Our starting design was a nanobody of 113 residues, set against mitochondrial thioredoxin from Pterygota, the winged insects.

The target sequence: MAALSYLAKRALGVGRRHLWRCHQERQKSFNISDNTEFVQKVINSRVPVIVNFHADWCDPCHILTPKLRAITDASEDIHLAIIDVEANPELVHTFEVKAVPAVLAIRNGLVVDKFIGLVDADMIDGMVGRLKGEAPKDTTIPI

The starting nanobody: QVQLQESGGGLVQAGGSLRLSCAASGNTYSLDAMGWYRQAPGKEREFVAAIWYDGIPFYADSVKGRFTISRDNAKNTVYLQMNSLKPEDTAVYYCASIAYGYWGQGTQVTVSS

Numbering runs sequentially along each chain, without an antibody scheme. Every structure and binding effect here was computed rather than measured, and could be mistaken.

The nanobody sat against the target using both loops and framework. From CDR2, Trp52 and Phe58 covered a helical patch around the target's Val39, joined by framework Phe47, while Tyr53 rested on the target's His93. In CDR3, Ile98 lay against the target's Phe95 and Leu110 and made a backbone hydrogen bond with its Val111, and Tyr100 hydrogen-bonded to its Glu96. Framework Tyr37 and Trp103 also leaned on the target's Leu110.

## Position 100 in CDR3

With Y100L in place, predicted binding was about the same as for the starting design, which remained the parent sequence. Leucine could not keep the tyrosine's hydrogen bond to the target's Glu96 and only brushed its Ile143. Meanwhile, the binder's Trp52 gained a hydrogen bond to the target's Thr94. Either the Glu96 bond mattered little or the new one made up for it.

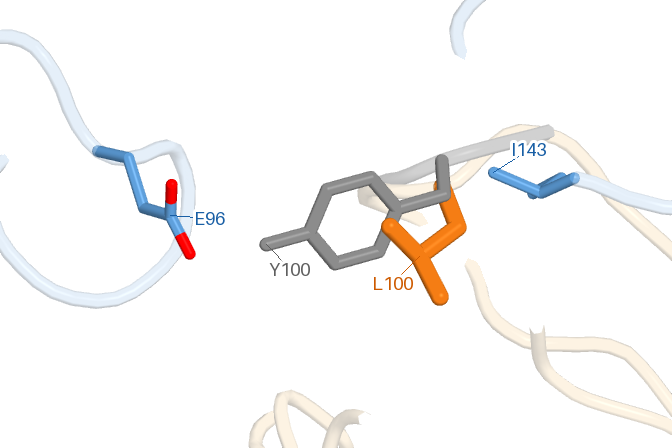
Y100L is shown with the old side chain in gray, the new one in orange, and the target's Glu96 and Ile143 in blue. In every panel, a dashed line is a polar contact in that particular model; the text goes by what most predictions agree on, which may be fewer bonds.

## Position 58 in CDR2

When the binder underwent F58M, the complex was predicted to form far less readily. Phenylalanine had lain across the target's Asn35, Thr36 and Val39, whereas the methionine design could not be placed with confidence. A flexible chain may be a poor substitute for a flat ring on this helix.

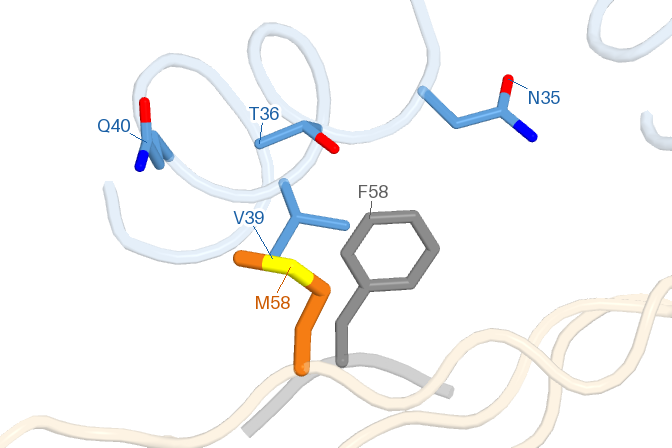
F58M is shown with the target's Asn35, Thr36, Val39 and Gln40.

## Position 98 in CDR3

I98W likely made the nanobody a much looser binder than the parent sequence. Isoleucine had fitted against the target's Phe95 and Leu110, with its backbone bonded to Val111. With tryptophan, no reliable arrangement emerged, perhaps because the large ring left the two backbones no room to pair.

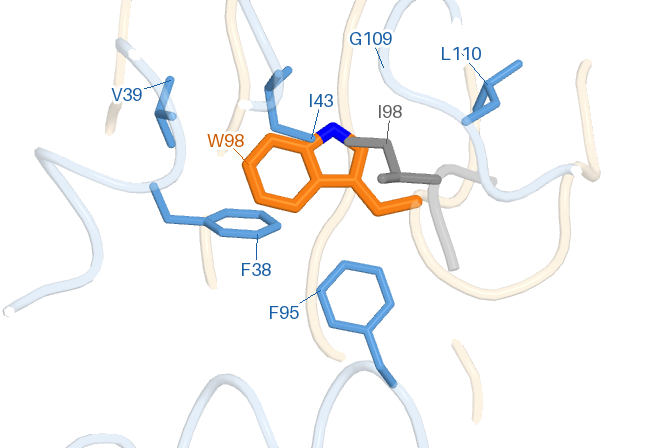
I98W is shown among the target's Phe38, Val39, Ile43, Phe95, Gly109 and Leu110.

## Position 52 in CDR2

W52F was predicted to benefit binding, and it was carried forward. Phenylalanine kept tryptophan's contacts with the target's Asn35, Phe38 and Val39 and also reached Leu91 and Thr94. The binder's Tyr53 now rested on and backbone-bonded to that threonine, and its Asp54 met the target's Glu90, although its Ala96 left the target's Leu110. The smaller ring seems to have let CDR2 settle closer.

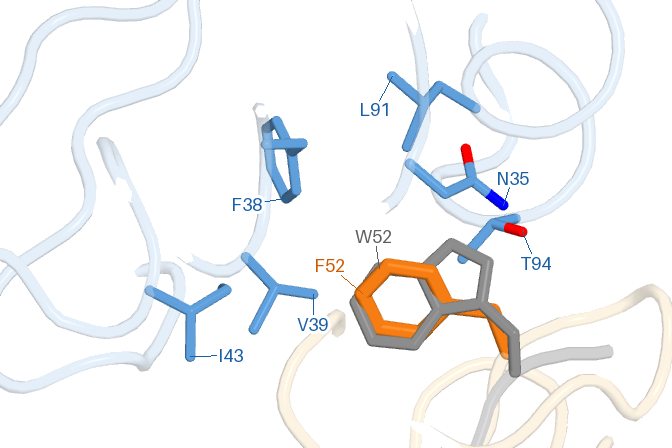
W52F is shown with the target's Asn35, Phe38, Val39, Ile43, Leu91 and Thr94.

## Position 54 in CDR2

With D54S added, modelled binding was stronger, making W52F+D54S the parent sequence. Aspartate had put a negative charge beside the target's Glu90, itself negative. Serine instead hydrogen-bonded to that residue through both side chain and backbone. Trading repulsion for hydrogen bonds plausibly explains the gain, even though the binder's Phe52 lost touch with the target's Asn35.

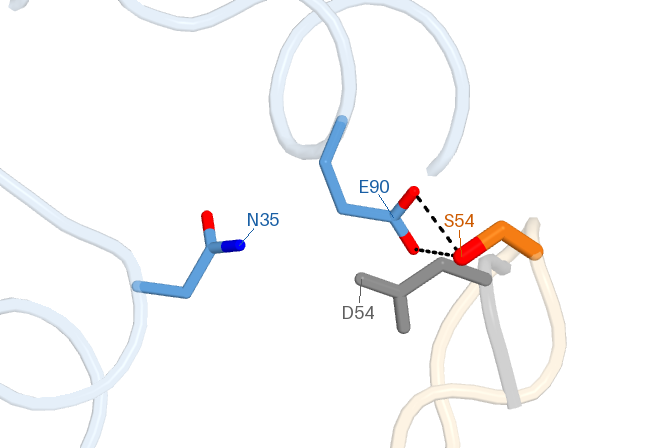
D54S is shown beside the target's Asn35 and Glu90.

## Position 31 in CDR1

After L31F, the complex was expected to form less readily. Neither side chain held a steady contact with the target, so the effect was probably indirect. The binder's Phe52 and Tyr53 both lost their hold on the target's Thr94, and new contacts elsewhere, including a hydrogen bond from the binder's Asp32 to the target's His93, apparently did not compensate.

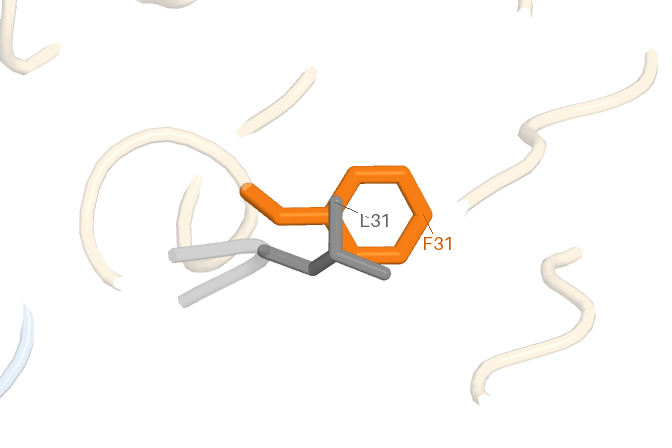
L31F is shown with no target residue near enough to draw.

## Position 30 in CDR1

S30T likely left the binder neither tighter nor looser, and it was not kept. Serine had only grazed the target's Glu96, and threonine made no lasting contact. The binder's Phe47 picked up the target's Asn44, with no evident benefit. A conservative replacement at the rim seemed to matter little.

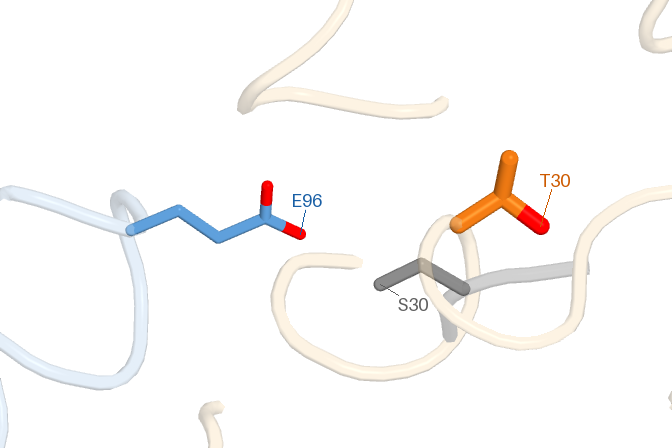
S30T is shown near the target's Glu96.

## Position 97 in CDR3

S97I was likely detrimental to binding. Serine and isoleucine alike merely skimmed the target's Leu110, so the added hydrophobic bulk found little to cover. Contacts appeared elsewhere, including between the binder's Asp32 and the target's His93, so the contacts did not explain the decline.

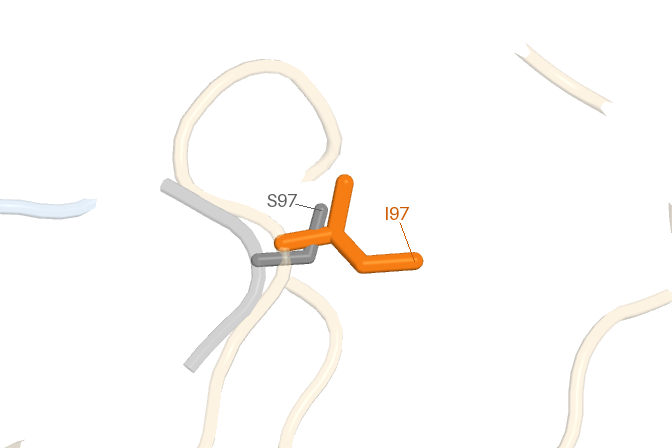
S97I is shown without target residues, as none lay close enough.

## Valine at position 52

With F52V in place, predicted binding was far weaker than for the parent sequence. Phenylalanine had spanned the target's Phe38, Val39, Glu90, Leu91 and Thr94, but valine scarcely reached Glu90 and Thr94. The nanobody shifted, its Phe47 left the target's Val39, and its Tyr53 lost the backbone bonds to Glu90 and Thr94. Valine was presumably too short to fill the space and hold the loop in position.

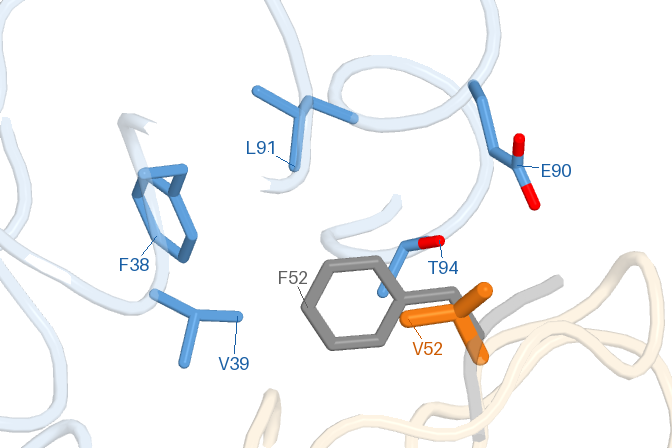
F52V is shown with the target's Phe38, Val39, Glu90, Leu91 and Thr94.

## Position 53 in CDR2

When the binder underwent Y53K, the modelled complex formed less readily. Tyrosine had rested on the target's His93 and Thr94, with backbone bonds to Glu90 and Thr94. Lysine made only glancing contact with Glu90 and His93, despite carrying a charge opposite to the glutamate's. The neighbouring Phe52 also lost the target's Phe38 and Thr94, suggesting that the ring at 53 helped to seat the loop.

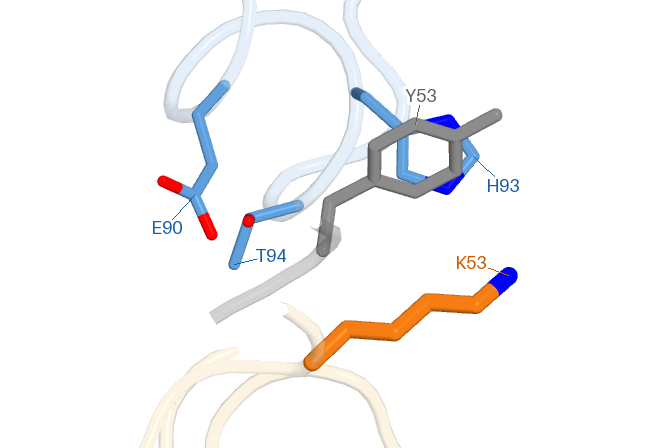
Y53K is shown beside the target's Glu90, His93 and Thr94.

## Histidine at position 97

S97H likely made the nanobody a tighter binder, and W52F+D54S+S97H became the parent sequence. Histidine, like serine, hardly touched the target's Leu110, and no other contact changed. An effect on the shape of CDR3 is conceivable, but the contacts offered no explanation.

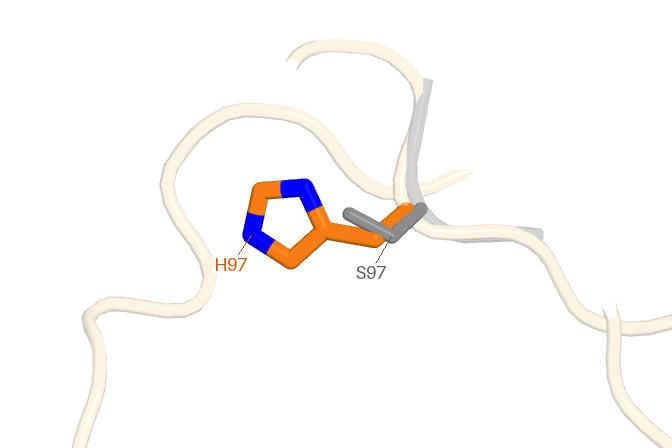
S97H is shown with no target residue within drawing range.

## Lysine at position 52

F52K was predicted to be highly detrimental to binding. The contacts that phenylalanine had made, including those with the target's Phe38, Val39 and Leu91, gave way to a complex that could not be modelled convincingly. Burying a charge among these hydrophobic side chains would be costly, which probably accounts for the result.

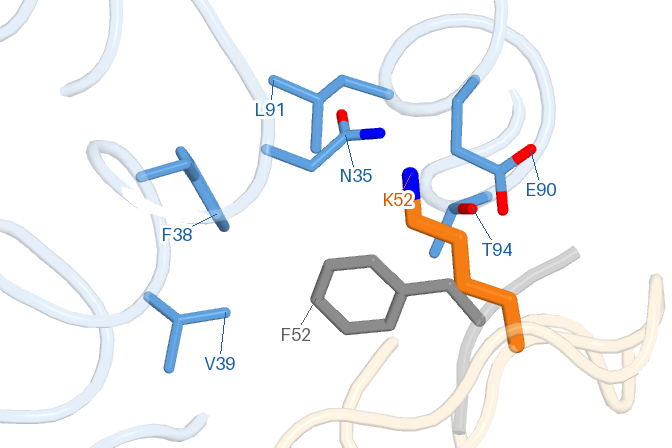
F52K is laid onto the earlier design's pose, with the target's Asn35, Phe38, Val39, Glu90, Leu91 and Thr94.

## Position 33 in CDR1

With A33T in place, computed binding was much weaker. Alanine had barely reached the target's Thr94, while threonine pressed against it. However, the binder's Tyr53 lost its backbone bond to that same residue, and its Phe52 lost contact with the target's Glu90. The larger, branched side chain may have wedged CDR2 away from the helix.

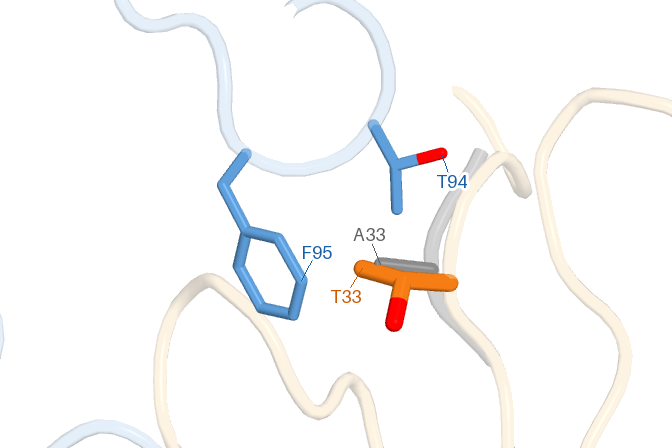
A33T is shown next to the target's Thr94 and Phe95.

## Methionine at position 97

After H97M, the complex was expected to form less readily, so histidine stayed. Both residues only brushed the target's Leu110, and again the contacts gave no reason. Methionine and isoleucine had each fallen behind the polar residue they replaced, hinting that plain hydrophobic bulk was of no help here.

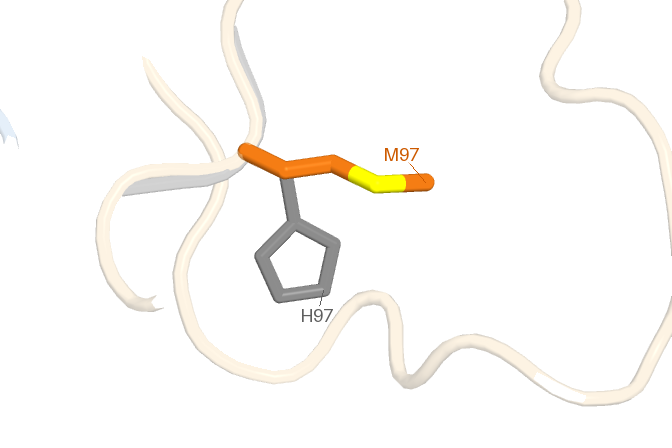
H97M is shown with no target residue close enough to include.

## Tyrosine at position 52

F52Y likely made the nanobody a far looser binder. Tyrosine kept only the target's Val39, giving up Phe38, Glu90, Leu91 and Thr94. The sole chemical difference was a hydroxyl at the tip of the ring, which may have lacked both room and a hydrogen-bonding partner. The original tryptophan, though larger, had no polar group projecting in that direction.

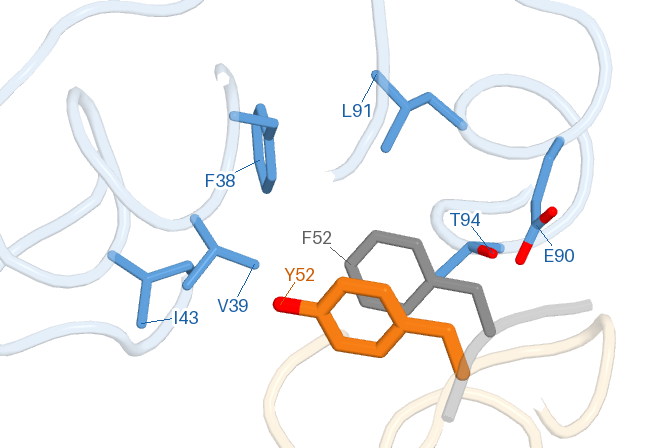
F52Y is shown with the target's Phe38, Val39, Ile43, Glu90, Leu91 and Thr94.

## Phenylalanine at position 53

Y53F was likely neutral for binding, and the parent sequence kept its tyrosine. Phenylalanine preserved the contacts with the target's His93 and Thr94 and the backbone bonds to Glu90 and Thr94. Taken with the lysine design, this suggested that the ring mattered and the hydroxyl was dispensable.

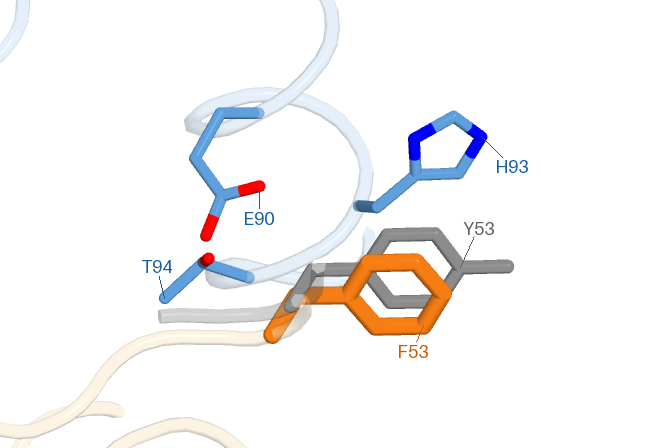
Y53F is shown with the target's Glu90, His93 and Thr94.

## What this target wants

The best design overall was W52F+D54S+S97H. It was predicted to bind far better than the starting nanobody, with a confidently modelled interface.

Its sequence: QVQLQESGGGLVQAGGSLRLSCAASGNTYSLDAMGWYRQAPGKEREFVAAIFYSGIPFYADSVKGRFTISRDNAKNTVYLQMNSLKPEDTAVYYCAHIAYGYWGQGTQVTVSS

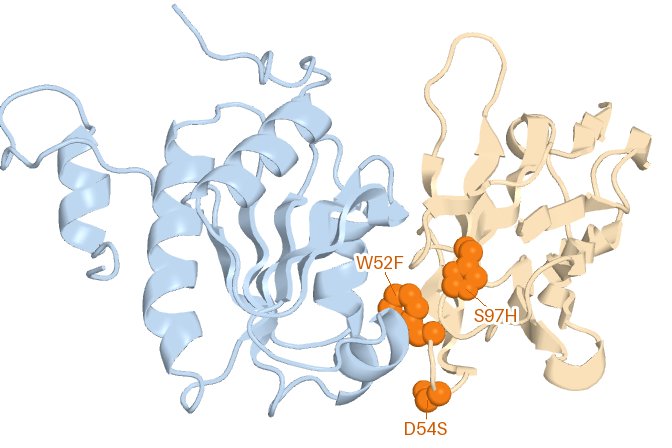
The whole final complex is shown with the target in pale blue, the binder in pale orange, and the side chains that differ from the start as orange spheres.

The predictions favored a CDR2 fitted closely against the target's helices. That meant phenylalanine at binder position 52, among the target's Phe38, Val39 and Leu91, and an aromatic ring at 53, over its His93 and Thr94. It also meant a small, neutral hydrogen-bonding serine at 54, facing the target's Glu90, and phenylalanine at 58, on its Asn35 and Val39.

In CDR3, they favored isoleucine at 98, against the target's Phe95 and Leu110 and backbone-bonded to its Val111, and histidine at 97, for reasons that remained unclear. The binder's Tyr37, Phe47, Ala99 and Trp103 also contributed to the interface but were never varied. Positions 30 and 100 each tolerated the one replacement tried.

What the predictions argued against was a negative charge beside the target's Glu90, a short, charged or hydroxyl-tipped side chain at binder position 52, and flexible chains in place of the rings at 53 and 58. They also disfavored extra bulk at 31, 33 and 98, and isoleucine or methionine at 97. On this surface, a new contact appeared to be worth little if it unseated CDR2.